The surface this binder covers is polar and strongly charged. One helix offers a histidine and basic side chains, a neighbouring loop adds an arginine, and a second loop presents an aspartate beside a tyrosine and a proline. Between them, strands supply a few greasier and aromatic side chains. The target is a DUF4258 domain-containing protein from bacteria, and the binder is a nanobody, a single antibody domain that reaches its target mainly through three loops, CDR1, CDR2 and CDR3.

Target sequence: MINKYRQHAIKRMFERGITEFDIDLALSNGRVIEDYPNDYPLPSCLWLGYIGSRPIHIVFSDNHSFGERIIITVYEPNPTQWSEGFTTRVTS

Starting nanobody sequence: QVQLVESGGGLVQAGGSLRLSCAASGFTFDDYIEGWYRQAPGKEREFVAAIETVDGSTYYADSVKGRFTISRDNAKNTVYLQMNSLKPEDTAVYYCAVAGYEGGITSFVNGYWGQGTQVTVSS

Modelled complex:
Amino acid sequence: MINKYRQHAIKRMFERGITEFDIDLALSNGRVIEDYPNDYPLPSCLWLGYIGSRPIHIVFSDNHSFGERIIITVYEPNPTQWSEGFTTRVTS
Amino acid sequence: QVQLVESGGGLVQAGGSLRLSCAASGFTFDDYIEGWYRQAPGKEREFVAAIETVDGSTYYADSVKGRFTISRDNAKNTVYLQMNSLKPEDTAVYYCAVAGYEGGITSFVNGYWGQGTQVTVSS
Repeated sequence: MINKYRQHAIKRMFERGITEFDIDLALSNGRVIEDYPNDYPLPSCLWLGYIGSRPIHIVFSDNHSFGERIIITVYEPNPTQWSEGFTTRVTS
Repeated sequence: QVQLVESGGGLVQAGGSLRLSCAASGFTFDDYIEGWYRQAPGKEREFVAAIETVDGSTYYADSVKGRFTISRDNAKNTVYLQMNSLKPEDTAVYYCAVAGYEGGITSFVNGYWGQGTQVTVSS
């Protein structure tokens, strides 16, 4: 599986100082917390992972036909918007 | 306040064309996706087309690819859907939407939606 980065994800990683190695690390120590099965052209999901102690949310799609993981966005979740260790959206 | 104002719907004969517009304002997304979903009577809402503001990348449902074109006028914050070679199965309410990326590209999770505009294609 090879990571491919959408332009928005590249922009966020540059702004936050997040490297491709950091993404691989966060993907190795986390789990899917939401699914988006109707995302087009491919289903996507929200992943919670960590860079050291920093919680990171990653939205990605897997293109199994080409062995690719498409990184759509990356962000550090805001505790005012996420609860239960950044797994659950806070309802307003 | 967030406003999504759709226009351009109407009645058209099969083989004809329509151009939908959506003017969107009042949201705080930095980079975002704009697009269209549609819902025919008795069917679930389905994706039609989307465009990313960050680089202009476009996405189309297979059922409209080659017939519909999405585009954006950045100066007007307006997205357009050019619908050519219309078929009776394109009859639906068309909804404009905007969202950030936290729900993927085209699912518009936590997005904002317009009220819809009716498109009717007669045979």

Residues are counted sequentially along each chain as shown. Both the structures and every effect on binding described here come from a structure prediction model; none has been measured in a laboratory.

In the starting model, CDR1 brings acid to the target's helix: binder Asp30 forms salt bridges with target Lys11 and Arg12, though it also sits near the like-charged target Glu15, and binder Asp31 pairs with target Lys11 and hydrogen-bonds target His8. In CDR2, binder Glu52 forms a salt bridge with target Arg6, which Ser57 and Tyr59 also hydrogen-bond. CDR3 covers the middle. Its Tyr101 rests against target His8, Ile72 and Thr73, while Ile105, Thr106 and Ser107 hydrogen-bond target Asp39 through their backbones. Binder Val109 lies against target Tyr36.

## Step 1: G104W/T106G

Two CDR3 mutations are made together, and the modelled interface deteriorates badly. In the starting design, binder Gly104 lies lightly against target Tyr36, Asp39, Ser44, Val59 and Ile72, and binder Thr106 bonds target Asp39 and Tyr40. The variant has no dependable placement, so its new contacts cannot be read. A likely reason is that tryptophan is too bulky for the space glycine occupies, but losing the threonine side chain may matter as much. The starting design stays the running best.

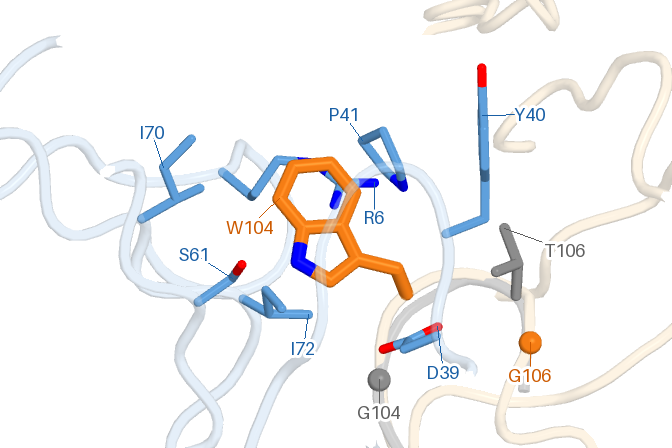
G104W/T106G, with the old side chains in gray, the new ones in orange and target residues, including Asp39, Tyr40 and Ile72, in blue. Here and below, any dashes link polar atoms that lie close in one sampled model; a bond that most other predictions lack is treated as absent in the text.

## Step 2: S57D

In CDR2, serine gives way to aspartate, and the modelled interface is essentially unchanged. Binder Ser57 hydrogen-bonds target Arg6; Asp57 forms a salt bridge with the same arginine, and binder Ile105 now touches it too. Acid suits a basic partner, yet the swap brings no clear predicted gain, perhaps because binder Glu52 already supplies negative charge there. The mutation is not kept.

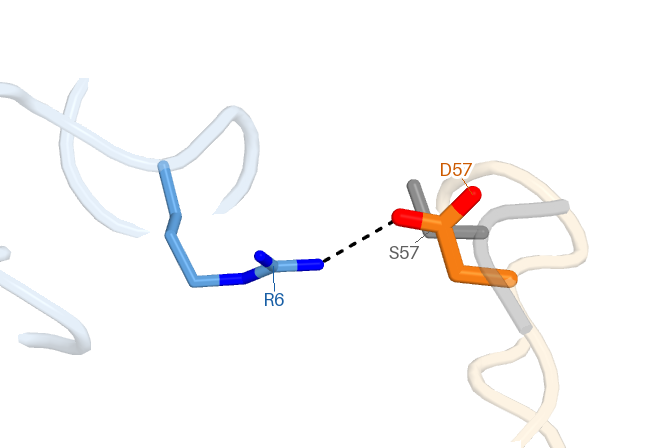
S57D beside target Arg6.

## Step 3: E34M/E52D

One mutation falls in CDR1 and one in CDR2, and the modelled interface deteriorates badly. Binder Glu34 has no steady contact with the target, whereas binder Glu52 holds target Arg6 in a salt bridge. Aspartate keeps the charge but is shorter, so it may reach the arginine less well. That is only a possibility: the model gives no trustworthy pose, and the two changes are not separated. The running best is still the starting design.

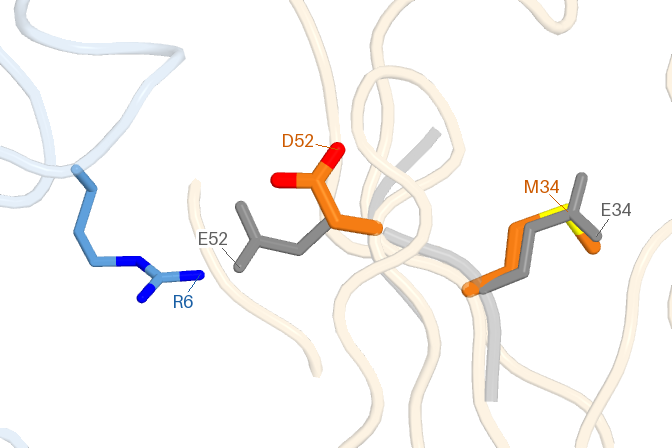
E34M/E52D laid onto the earlier design's pose, with target Arg6.

## Step 4: D31Q/S107R

Here CDR1 loses an acid and CDR3 gains a base, and the modelled interface again deteriorates badly. Binder Asp31 pairs with target Lys11 and hydrogen-bonds target His8; binder Ser107 bonds target Asp39 through both backbone and side chain. Glutamine cannot form Asp31's salt bridge, which may account for part of the loss. Arginine should in principle like an aspartate, but it is far larger than serine. With no reliable pose, the blame cannot be divided, and neither mutation is kept.

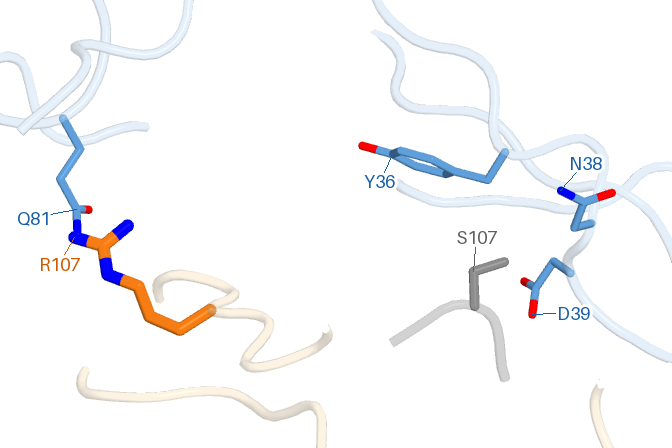
S107R laid onto the earlier design's pose, with target Tyr36, Asn38, Asp39 and Gln81.

## Step 5: G104Q/N110E

Both mutations are in CDR3, and the modelled interface deteriorates badly. Binder Gly104 has only light contact with its surroundings, and binder Asn110 only grazes target Arg89. Glutamate might look attractive beside that arginine, but any such benefit does not rescue the pair. The added bulk at position 104 is a plausible cause, though the model offers no settled pose to confirm it. The running best does not change.

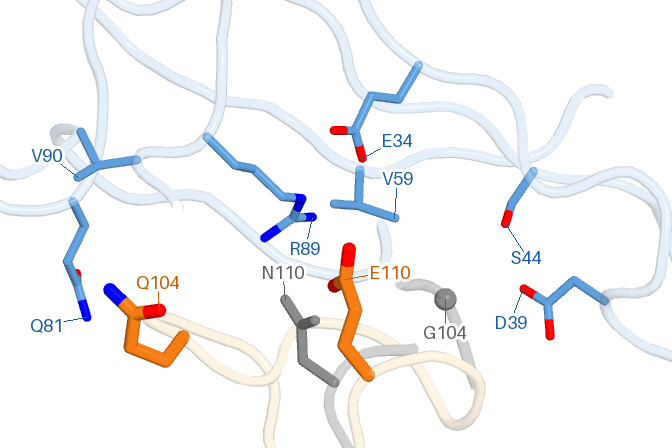
G104Q/N110E laid onto the earlier design's pose, with target residues including Asp39, Ser44, Val59 and Arg89.

## Step 6: V54N

A CDR2 valine becomes asparagine, and the modelled interface improves. Binder Val54 rests on target Gln7, a contact Asn54 does not replace. Elsewhere, Ser57 and Tyr59 lose their hydrogen bonds to target Arg6, Asp31 loses some packing against target Lys11, and Tyr59 gains packing on target Tyr40. A polar side chain may simply suit this polar edge better than a greasy one, but the contacts, mostly losses, do not really explain the gain. V54N is carried forward in the new running best.

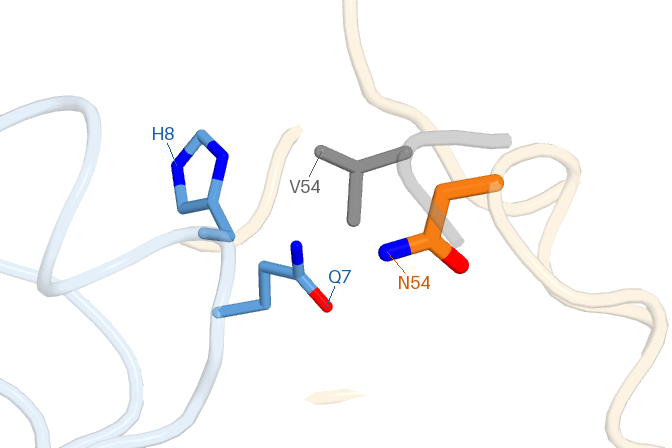
V54N, with target Gln7 and His8.

## Step 7: N110G

This CDR3 mutation removes a side chain, and the modelled interface stays about level. Binder Asn110 grazes target Arg89, and Gly110 does the same. The asparagine side chain therefore seems to contribute little, which fits the thin contact it had. N110G is not adopted here, and the running best still differs from the start only by V54N.

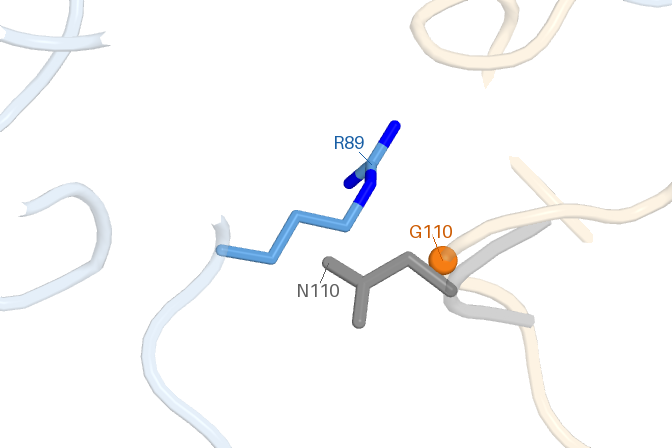
N110G, with target Arg89.

## Step 8: T106H

A single CDR3 mutation replaces threonine with histidine, and the modelled interface deteriorates badly. Binder Thr106 is busy: its backbone and side chain both hydrogen-bond target Asp39, and its side chain also bonds the backbone of target Tyr40 while packing on that residue. Histidine is polar too, so the likelier problem is its larger ring in a place that holds a small side chain. No pose is clear enough to test this. Thr106 stays.

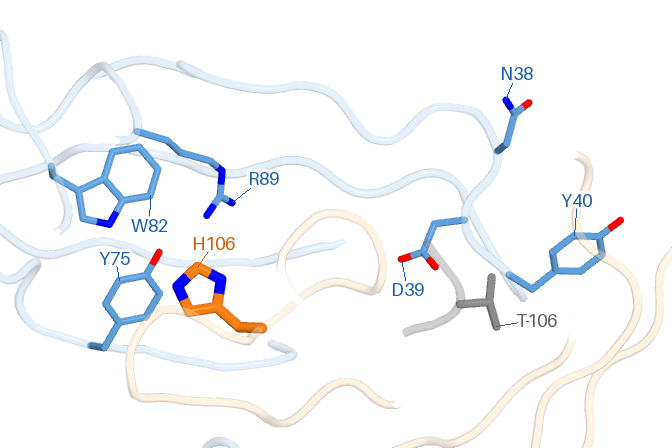
T106H laid onto the earlier design's pose, with target residues including Asn38, Asp39 and Tyr40.

## Step 9: G104N/S107Y

Two small CDR3 residues are enlarged, and the modelled interface deteriorates badly. In the running best, binder Gly104 touches target Tyr36, Asp39, Ser44 and Val59 only lightly, and binder Ser107 is in similarly slight contact with target Tyr36, Asn38 and Asp39. Crowding is a reasonable inference, since both replacements are larger, but the variant's placement is uncertain and either mutation could be responsible. Both are dropped.

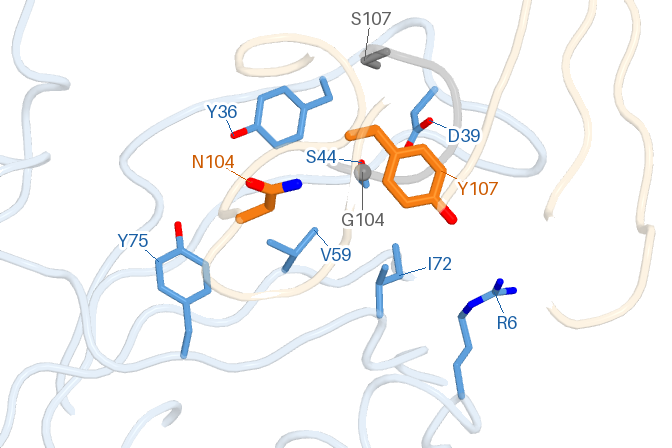
G104N/S107Y laid onto the earlier design's pose, with target residues including Tyr36, Asp39, Ser44 and Val59.

## Step 10: E52Q

In CDR2, glutamate becomes its uncharged near-twin, and the modelled interface deteriorates badly. Binder Glu52 forms a salt bridge with target Arg6; Gln52 keeps only a hydrogen bond. Tyr59 and Ser107 gain hydrogen bonds, to target Arg6 and Asp39, but contacts from Asp30 to target Lys11, Tyr59 to Tyr40 and Tyr101 to Ile72 disappear. As the two side chains are nearly the same size, the missing negative charge is the natural suspect. Glu52 is retained.

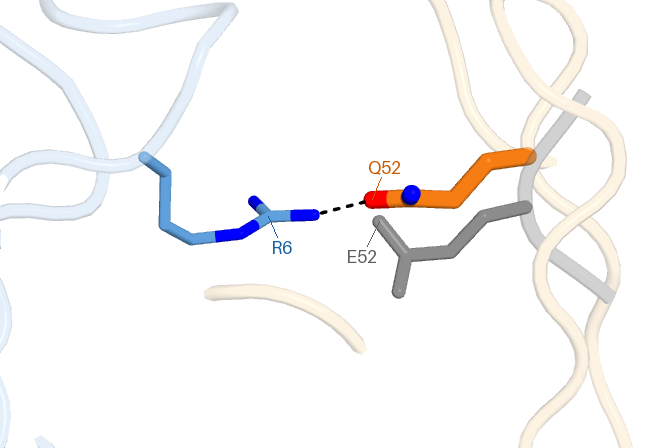
E52Q, with target Arg6.

## Step 11: G100T/N110G

Two CDR3 mutations are combined, and the modelled interface improves. Binder Gly100 has no steady contact; Thr100 just reaches target His8. Gly110 grazes target Arg89 as Asn110 did. Because N110G alone leaves this same background about level, the gain probably depends on G100T, by itself or with its partner. The new contact is too slight to explain it fully. Both mutations join V54N in the running best.

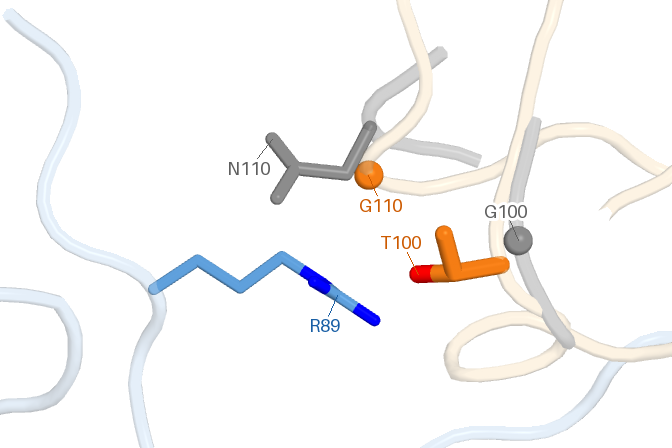
G100T/N110G, with target Arg89.

## Step 12: D30E/T106W

CDR1 and CDR3 each take one mutation, and the modelled interface deteriorates badly. Binder Asp30 pairs with target Lys11 and Arg12, close to the repelling target Glu15; binder Thr106 bonds target Asp39 and Tyr40. Glutamate preserves the charge, so the much larger tryptophan is the more obvious suspect, in keeping with the poor result for histidine at 106. Still, the pose is unreliable and D30E is never tested alone. Neither change is kept.

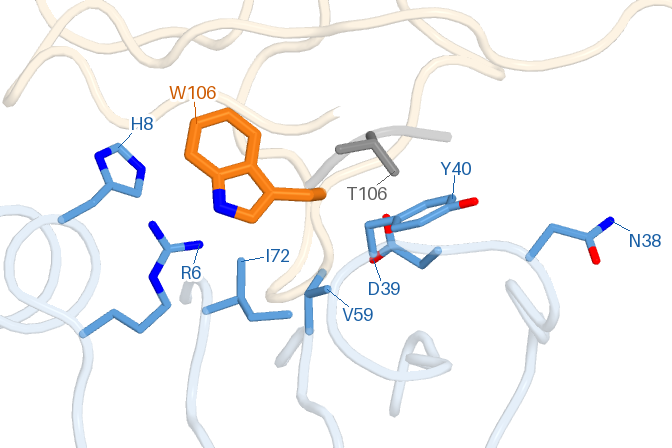
T106W laid onto the earlier design's pose, with target residues including Asp39, Tyr40 and Ile72.

## Step 13: V109G

Near the end of CDR3, valine is cut back to glycine, and the modelled interface deteriorates badly. Binder Val109 packs on target Tyr36; Gly109 only skims target Arg89. Binder Ser107 picks up packing on Tyr36, but this does not make up the difference. The likely loss is the nonpolar side chain that covered the tyrosine. Val109 remains in the running best.

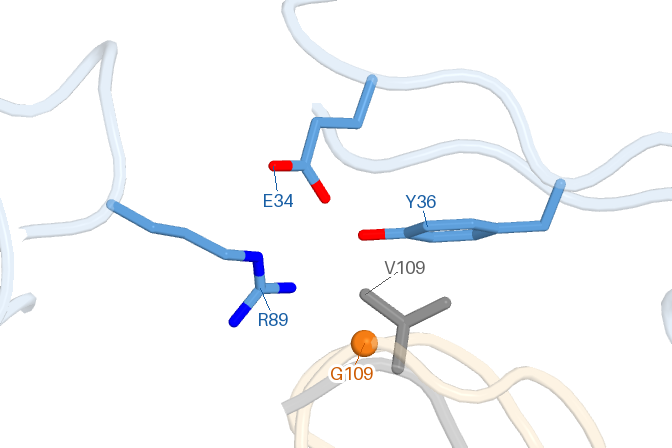
V109G, with target Glu34, Tyr36 and Arg89.

## Step 14: A99G

An alanine early in CDR3 becomes glycine, and the modelled interface improves. Neither Ala99 nor Gly99 has a steady contact with the target, so any effect must be indirect. The visible change is at binder Val109, which now packs on target Arg89. Glycine's greater flexibility may let the loop settle differently, though the contacts cannot prove it. A99G joins V54N, G100T and N110G in the running best.

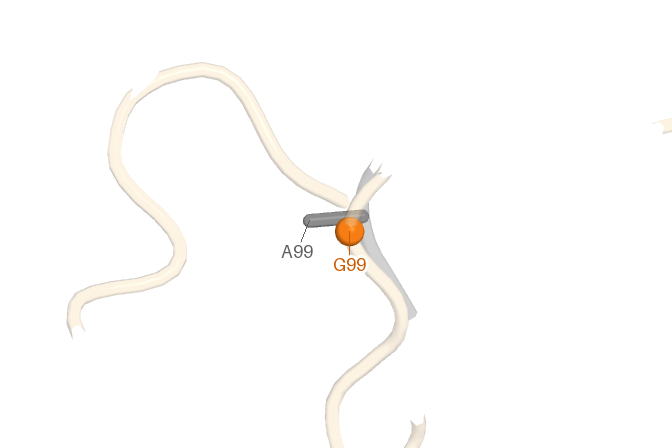
A99G, where no target residue is close enough to be drawn.

## Step 15: Y59W/Y101F

An aromatic residue in CDR2 and another in CDR3 are exchanged for other aromatics, and the modelled interface deteriorates. Binder Tyr59 packs on target Tyr40 and Pro41, but Trp59 keeps only the proline. Phe101 packs on target His8, Ile72 and Thr73 just as Tyr101 does. Val109 also loses its packing on target Arg89. The contacts point more towards Y59W, perhaps through its different size, but the pair is not separated. Both tyrosines stay.

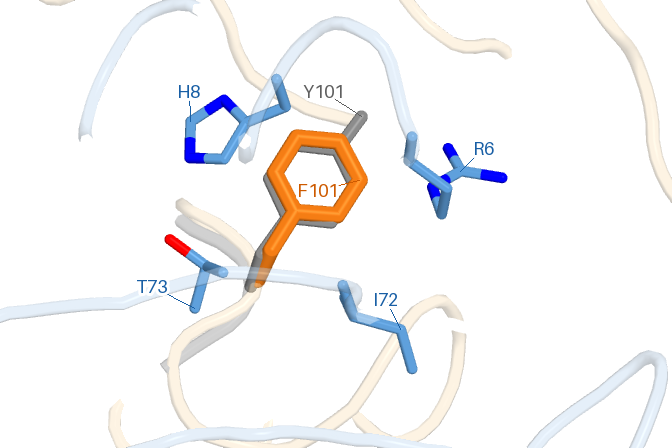
Y101F, with target Arg6, His8, Ile72 and Thr73.

## Step 16: E52A

Glu52 in CDR2 is trimmed to alanine, and the modelled interface deteriorates. The salt bridge to target Arg6 goes, and Ala52 has no steady contact. Binder Tyr59 gains a hydrogen bond to that arginine but loses its packing on target Tyr40, and binder Asp31 loses its salt bridge with target Lys11. As with E52Q, the shared loss is negative charge facing an arginine. The running best keeps Glu52.

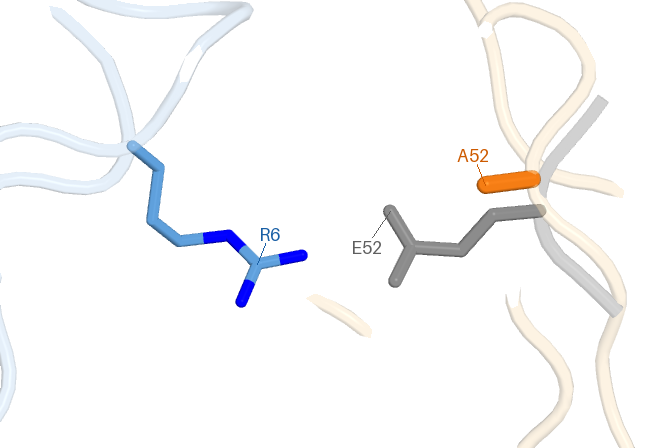
E52A, with target Arg6.

## Step 17: F29S

In CDR1, phenylalanine becomes serine, and the modelled interface shows little change. Binder Phe29 has no steady contact, while Ser29 hydrogen-bonds target Arg12. Meanwhile binder Asp30 loses its salt bridge with that same arginine and moves out of range of target Glu15. One polar contact appears to replace another, which would fit a level result. F29S is not adopted.

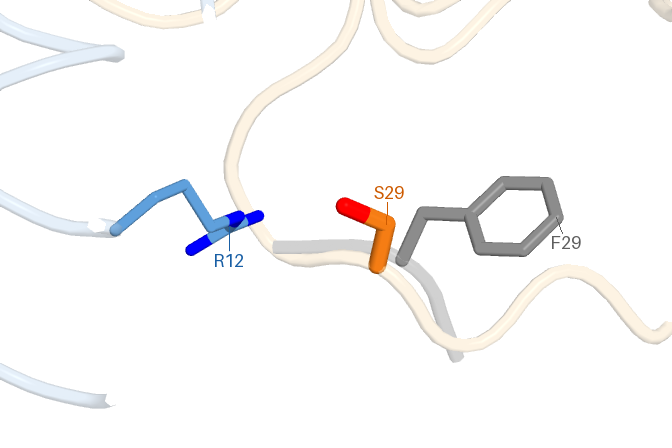
F29S, with target Arg12.

## Step 18: D31Y/G104Q

CDR1 and CDR3 are changed together, and the modelled interface deteriorates badly. Binder Asp31 hydrogen-bonds and packs on target His8 and forms a salt bridge with target Lys11; binder Gly104 makes light contact with target Tyr36, Asp39, Ser44 and Val59. Tyrosine lacks the acid that suits lysine, and glutamine adds bulk where glycine sits. Either could be at fault, and the model settles on no convincing pose. Both original residues are kept.

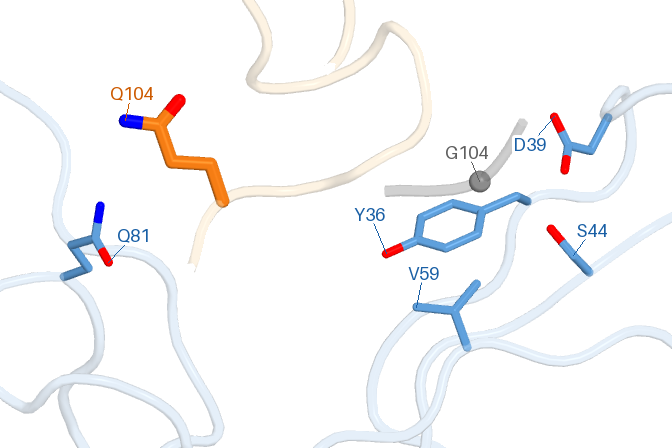
G104Q laid onto the earlier design's pose, with target residues including Tyr36, Asp39, Ser44 and Val59.

## Step 19: E102G/Y59T

Two larger side chains, one in CDR3 and one in CDR2, are reduced, and the modelled interface deteriorates badly. Binder Tyr59 packs on target Tyr40 and Pro41. Binder Glu102 packs on target Tyr75, and its backbone hydrogen-bonds target Arg89. The smaller replacements offer less surface for packing, a plausible reason for the loss, but there is no firm pose and no way to weigh one mutation against the other. The running best stands.

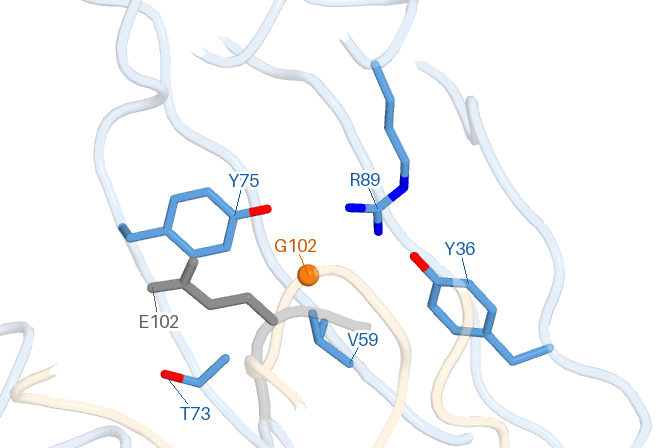
E102G, with target Tyr36, Val59, Thr73, Tyr75 and Arg89.

## The overall best design

The best design combines V54N, A99G, G100T and N110G, and its modelled interface is greatly improved over the start.

Final nanobody sequence: QVQLVESGGGLVQAGGSLRLSCAASGFTFDDYIEGWYRQAPGKEREFVAAIETNDGSTYYADSVKGRFTISRDNAKNTVYLQMNSLKPEDTAVYYCAVGTYEGGITSFVGGYWGQGTQVTVSS

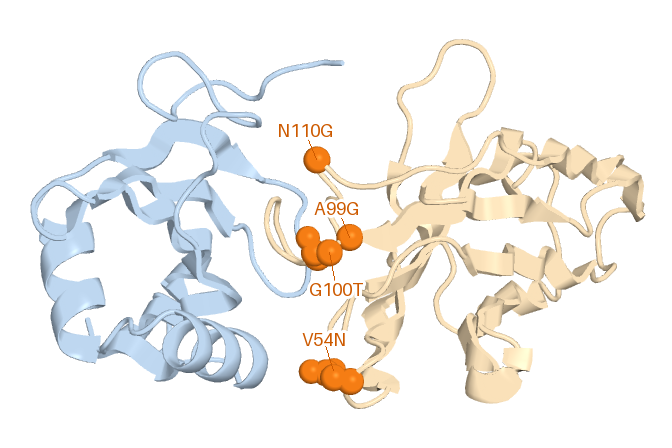
The whole final complex, with the target in pale blue, the binder in pale orange and the side chains that differ from the start as orange spheres.

## What this target wants from a binder

The predictions favor acid against the target's basic patch. The clearest case is binder position 52, where glutamate faces target Arg6 and both uncharged replacements are predicted to weaken binding; aspartate fails only alongside another mutation, so it remains unresolved. Aspartates at 30 and 31 face target Lys11, Arg12 and His8. Keeping them is sensible, but their replacements are tested only in pairs.

Around target Asp39 and Tyr40, the predictions favor a small, hydrogen-bonding threonine at 106. Histidine fails there alone, and glycine and tryptophan fail in pairs. Glycine at 104 and serine at 107 also look best left small, though every larger residue tried at either arrives with a second mutation.

Nonpolar and aromatic contacts complete the surface. Valine at 109 is favored over glycine for covering target Tyr36. Tyrosines at 59 and 101 and glutamate at 102 make useful-looking contacts, but the evidence for each is shared with another change.

Some positions are more forgiving: 29, 57 and 110 each accept a single replacement with little predicted effect. Gains can also come from residues with little or no direct contact, as with asparagine at 54, glycine at 99 and, probably, threonine at 100. The main things to avoid are removing the charge at 52, enlarging 106 and stripping the side chain from 109.